# Shaping a minibinder for the ribonuclease P protein

The target, the ribonuclease P protein component from Bacteroidota: MSFTLGKEEKLKSKKLIEQLFIQGKRVKLYPFQVIYSEIDHDGDFPIKFAVSVPKRNVKMAVKRIRIKRVIREIYRLNKHKISENIHKKYMCMFIFMGKEELDYATMEISYLKLIDKFLTKIKNDEE

The starting binder, 74 residues long: EDLEDAFMRYLSLDPDEVSAEEMERARQELLSFLRSLAAAGRGEVTVDIEEVKEDGPGVEIVEFSANELIAIFQ

The target site mixes nonpolar side chains, including I17, F21, I35 and M93, with basic ones such as K14, R26, K55 and R56. The binder meets it with its first helix and the following loop, two strands and its third helix.

All structures and binding effects here come from evaluating computer-built interfaces, not from measurement. Each design adds mutations to the working design, the best one so far, and is compared with it.

## The first helix and the strands

Does E4L+E63K help or harm binding?

Result: It harms predicted binding. In the starting complex, binder E4 rests against target P54 and K55 and hydrogen-bonds to the backbone of K55 and R56, while the backbone of binder E63 bonds to target K14. The mutant cannot be placed reliably on the target, so contacts do not explain the loss, and neither mutation can be singled out. Both are dropped.

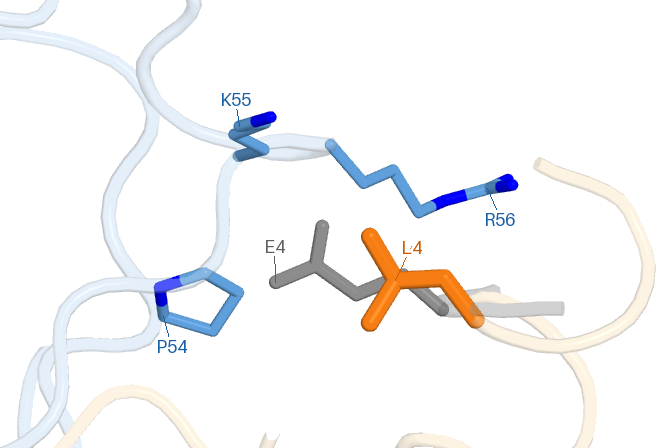
E4L is shown near target P54, K55 and R56, with the old side chain gray, the new one orange and target residues blue. Throughout, dashed lines are the polar contacts of just the one model drawn; the text counts only contacts that most of the models share.

Which direction does binding move with S12T+E63S?

Result: Sharply upward, in the prediction. Binder S12 makes a backbone hydrogen bond to target K28, whereas T12, with its extra methyl group, lies against target I95 and M97. Binder position 63 keeps its backbone bond to target K14. Elsewhere, binder Y10 and E50 gain backbone bonds, while D5 and D16 lose salt bridges. The credit belongs to the pair, and both mutations enter the working design.

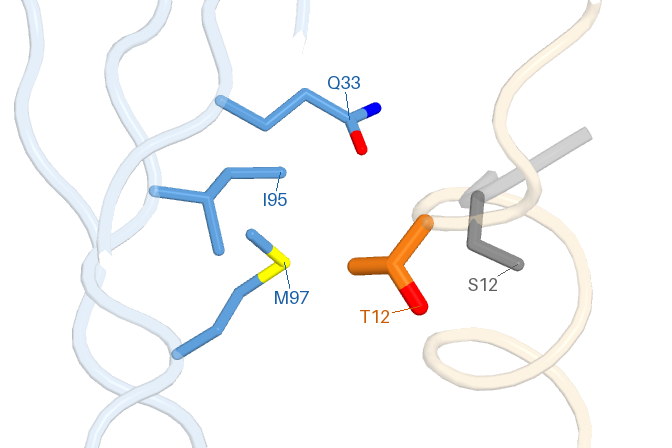
S12T is shown with target Q33, I95 and M97.

Does E60D leave the target bound more firmly than the working design does?

Result: No, about as firmly, as modelled. Aspartate is shorter than glutamate but carries the same charge, and it preserves the salt bridge to target K12. The binder keeps E60.

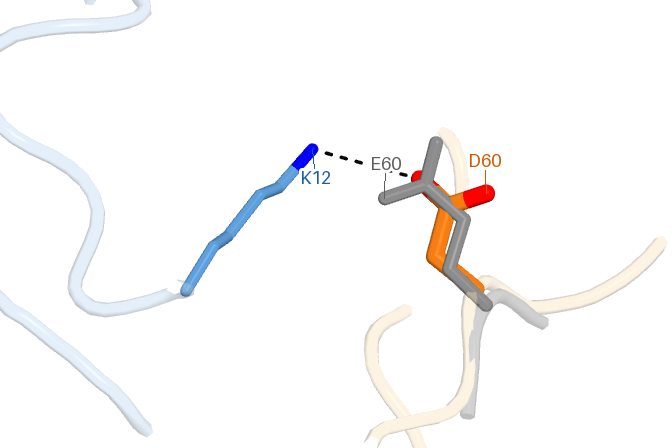
E60D appears beside target K12.

Would F7L make a stronger or weaker binder?

Result: A much stronger one, by prediction. Both side chains touch target F21, but with leucine the binder shifts its position. Binder D2 gains a salt bridge to target K55, binder D5 bonds to the backbone of target R56, and binder M8 meets target S52. Hydrogen bonds from binder E4, Y10 and L11 are lost. The smaller side chain may let the helix settle more favorably. F7L is carried forward.

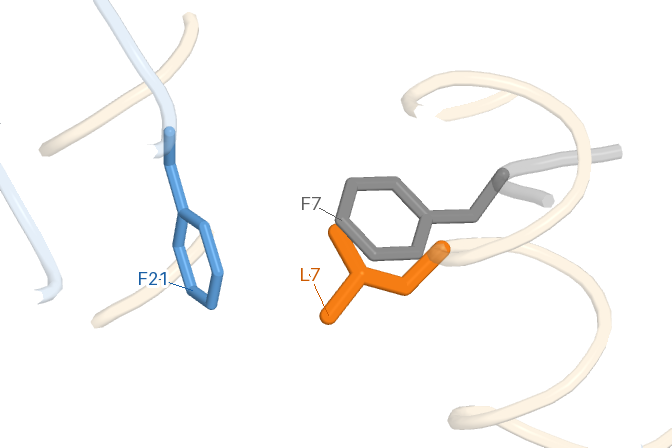
F7L is drawn next to target F21.

Is E51L harmful or helpful?

Result: Helpful, according to the prediction. In the working design, E51 on the first strand has no lasting contact with the target. Leucine reaches target I17 and M91, and nearby binder I49 gains contact with target F21 and M93, although binder V47 loses its hold on target I17 and M93. A nonpolar side chain probably suits this greasy patch better than a carboxylate does. E51L joins the working design.

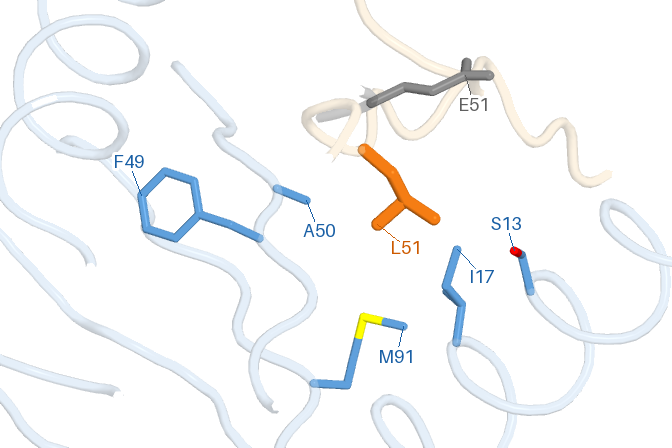
E51L is shown with target S13, I17, F49, A50 and M91, the old binder overlaid on the new pose.

## The loop after the first helix

Does D14E help or harm binding?

Result: Neither, really, as computed. Binder D14 only grazes target R26 and K28. The longer glutamate lies against both and hydrogen-bonds to target Q33, yet these added contacts bring no clear benefit. The binder keeps D14.

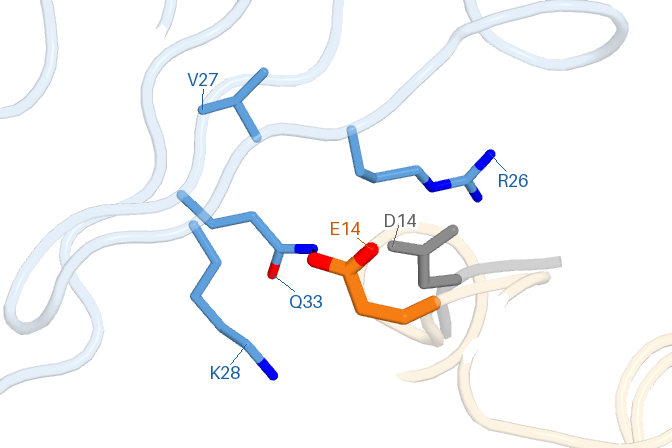
D14E appears with target R26, V27, K28 and Q33.

Which way does binding move with E17H?

Result: Nowhere; predicted binding stays flat. Binder E17 forms a salt bridge with target K28, while histidine finds no stable partner. That bridge seems dispensable, perhaps because water competes for both charges. The mutation is set aside.

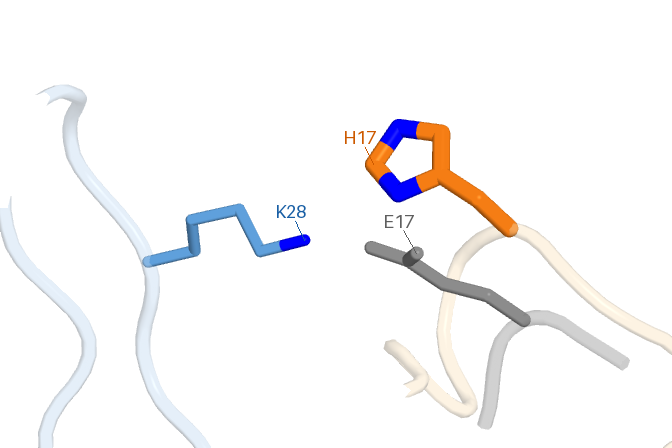
E17H is shown near target K28.

## Around the target's K14, F21 and R26

Does V62E leave the target more firmly bound?

Result: No, just as firmly in the model. On the binder's second strand, V62 sits against target K14 and I17. Glutamate keeps both contacts and adds target S13, its methylene groups possibly standing in for valine. The working design retains V62.

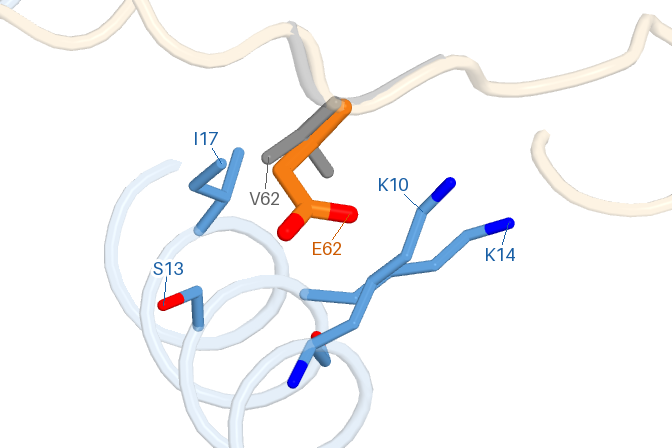
V62E is drawn among target K10, S13, K14 and I17.

With L11I, is the binder stronger or weaker?

Result: Neither; its predicted binding is comparable. Isoleucine branches differently but covers the same target residues, F21 and I35, and the backbone bond to target R26 survives. Either shape appears to fit, and binder L11 stays.

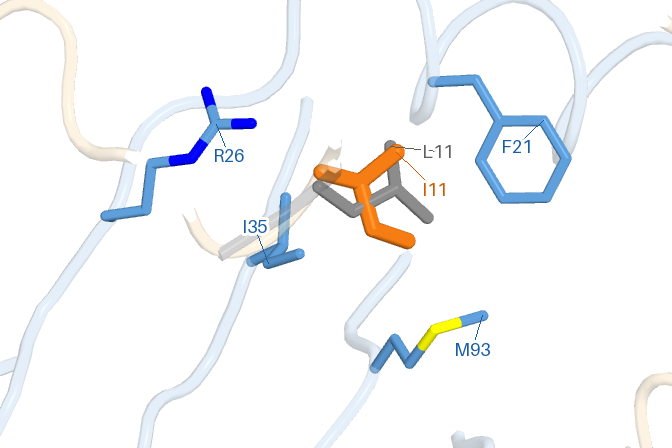
L11I is shown with target F21, R26, I35 and M93.

Is S63Y harmful or helpful?

Result: Neither, the prediction suggests. Binder position 63 hydrogen-bonds to target K14 through its backbone with either residue. The tyrosine ring adds no contact of its own, which may be why its bulk matters little. The binder keeps S63.

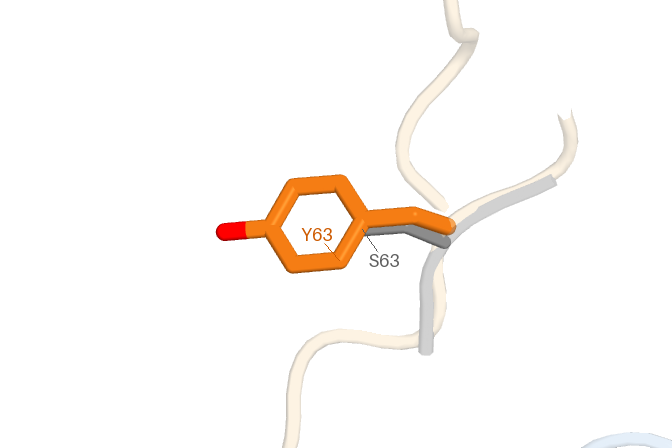
S63Y is shown with no target residue close enough to draw.

Does M23K help or harm binding?

Result: Neither, in the model. M23, on the binder's second helix, has no persistent target contact. Lysine puts a positive charge near target R26, while binder D14 gains a salt bridge to target K28. Any repulsion seems small or offset, and the mutation is not kept.

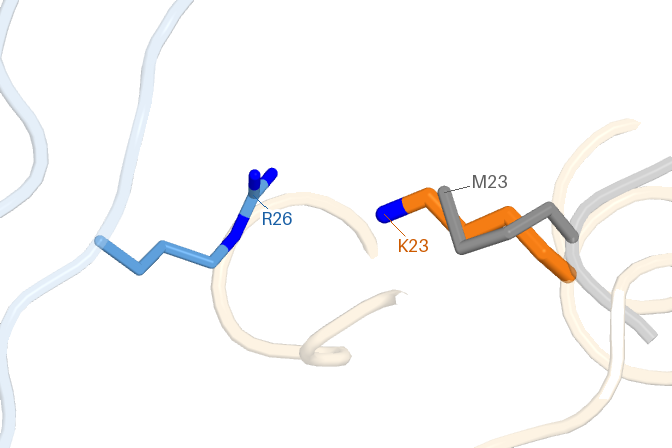
M23K appears near target R26.

## The binder's helices and strand pairing

Which direction does binding move with M8L+V52E?

Result: Downward, as predicted. Binder M8 nestles against target S52, M93 and I95, while binder V52 pairs backbone to backbone with target F49 and touches target F49, R72, Y75 and R76. In the mutant the binder shifts: its L8 meets target P54 and R56, and its E52 still touches target R72 and forms a salt bridge with target R69, but loses the pairing. The new bridge apparently cannot repay the lost packing and backbone bond, though neither mutation is tested alone. Both are dropped.

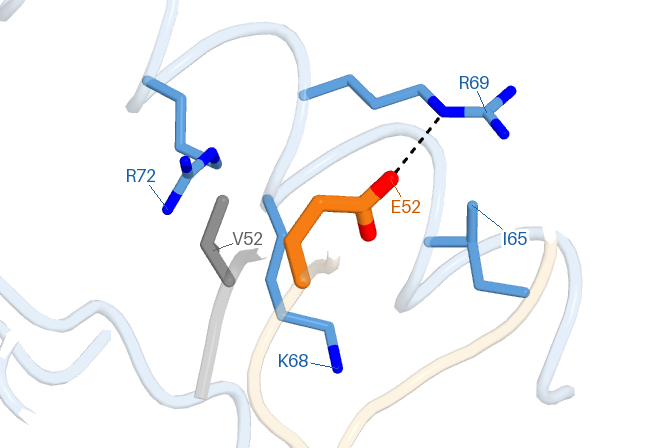
V52E is shown with target I65, K68, R69 and R72, the old binder overlaid on the new pose.

Does E4K hold the target more firmly than the working design does?

Result: No, the computed hold is about the same. Binder E4 only brushes target S52 and K55 in this pose, so there is probably little to lose. Lysine comes near the like charge of target K68 without an evident penalty. The binder keeps E4.

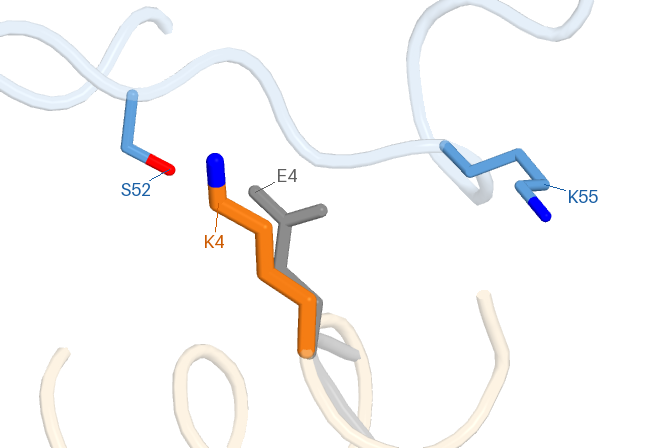
E4K is drawn with target S52 and K55.

Would T12S+I72L give a stronger or weaker binder?

Result: Neither; expected binding is comparable to before. Serine keeps the backbone bond to target Q33 but gives up threonine's packing against target Q33, I95 and M97. On the binder's third helix, L72 touches target E18, F21 and I22 just as I72 does. Unless the two mutations offset each other, the threonine methyl is not essential here. Neither is adopted.

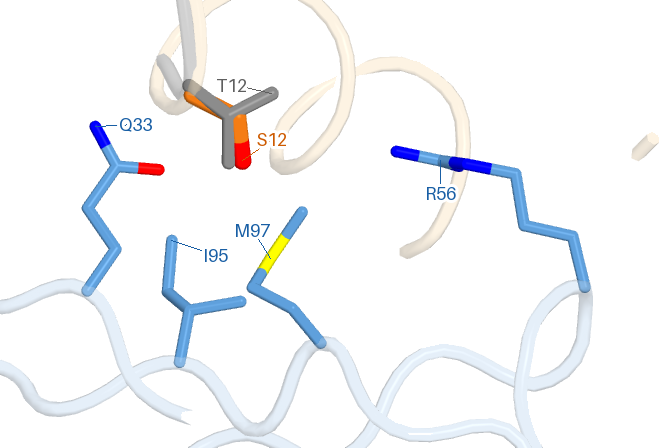
T12S appears with target Q33, R56, I95 and M97.

Is F73Y harmful or helpful?

Result: Apparently neither, by prediction. Both rings lean on target F21, and tyrosine adds a hydrogen bond to that residue's backbone. The bond may only repay the cost of taking the hydroxyl out of water. Binder F73 stays.

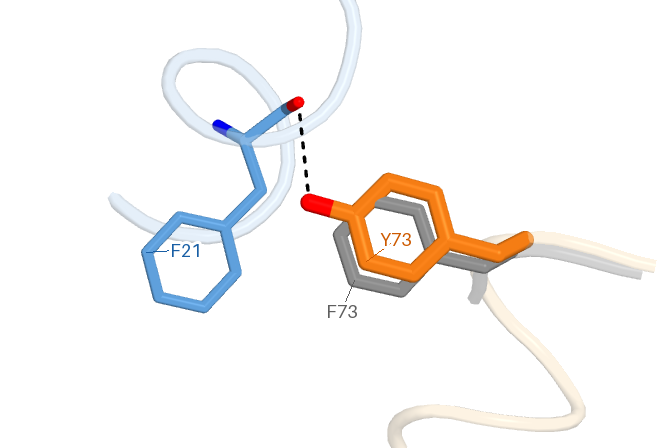
F73Y is shown beside target F21.

Does M8Y help or harm binding?

Result: Neither, really, as modelled. Tyrosine preserves methionine's contacts with target S52, M93 and I95, reaches target P54 and hydrogen-bonds to target S52. Binder L7 meanwhile loses touch with target F21, so gains and losses may cancel. The binder keeps M8.

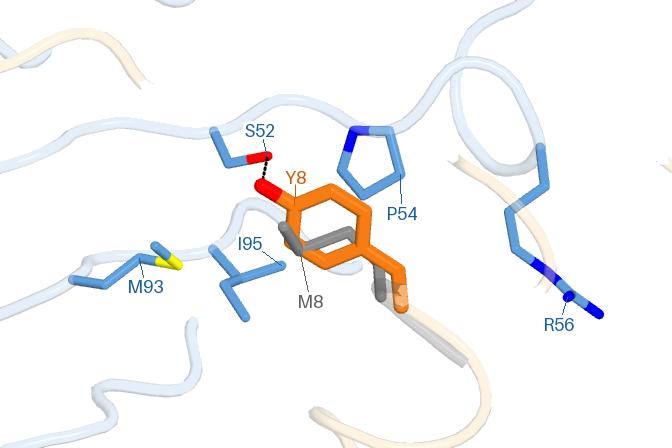
M8Y is drawn with target S52, P54, R56, M93 and I95.

## What the target wants from a binder

The best design carries F7L+S12T+E51L+E63S. It is predicted to bind far better than the start, and its interface is modelled with confidence.

Its sequence: EDLEDALMRYLTLDPDEVSAEEMERARQELLSFLRSLAAAGRGEVTVDIELVKEDGPGVEIVSFSANELIAIFQ

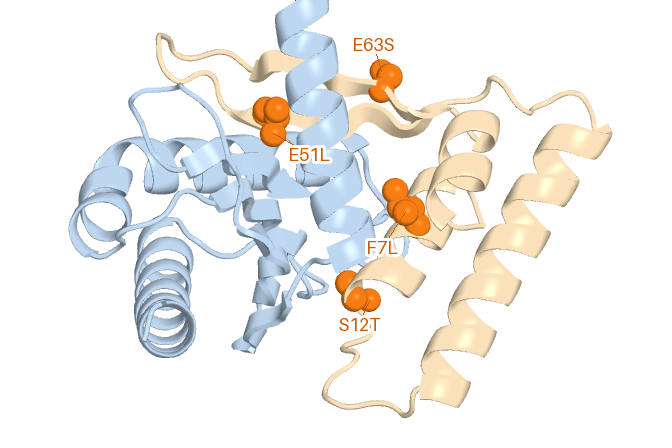
The whole final complex shows the target in pale blue and the binder in pale orange, with side chains that differ from the start as orange spheres.

The predictions favor nonpolar cover over the target's hydrophobic surface. Binder L7, L11, I49, F64, L69, I72 and F73 gather around target F21, binder L51 covers target I17 and M91, and binder M8 lies on target M93 and I95. The clearest single preferences are leucine over phenylalanine at binder position 7 and leucine over glutamate at 51. Binder T12 and S63 are favored as a pair, although neither proves indispensable. Binder position 11 accepts leucine or isoleucine, 73 phenylalanine or tyrosine, and 8 methionine or tyrosine.

Around this core, the favored model pairs the backbone of binder V52 with target F49 and sets acidic side chains against basic ones: binder D2 with target K55, binder E50 with target K68 and R72, and binder E68 with target K14. An extra polar contact is no guarantee of progress, however, since D14E and F73Y each add a hydrogen bond without improving predicted binding.

The combinations to avoid are E4L+E63K, which leaves no dependable pose, and M8L+V52E, which gives up nonpolar packing and strand pairing. Overall, the predictions favor fitting the hydrophobic core and preserving that pairing over adjusting charges at the rim.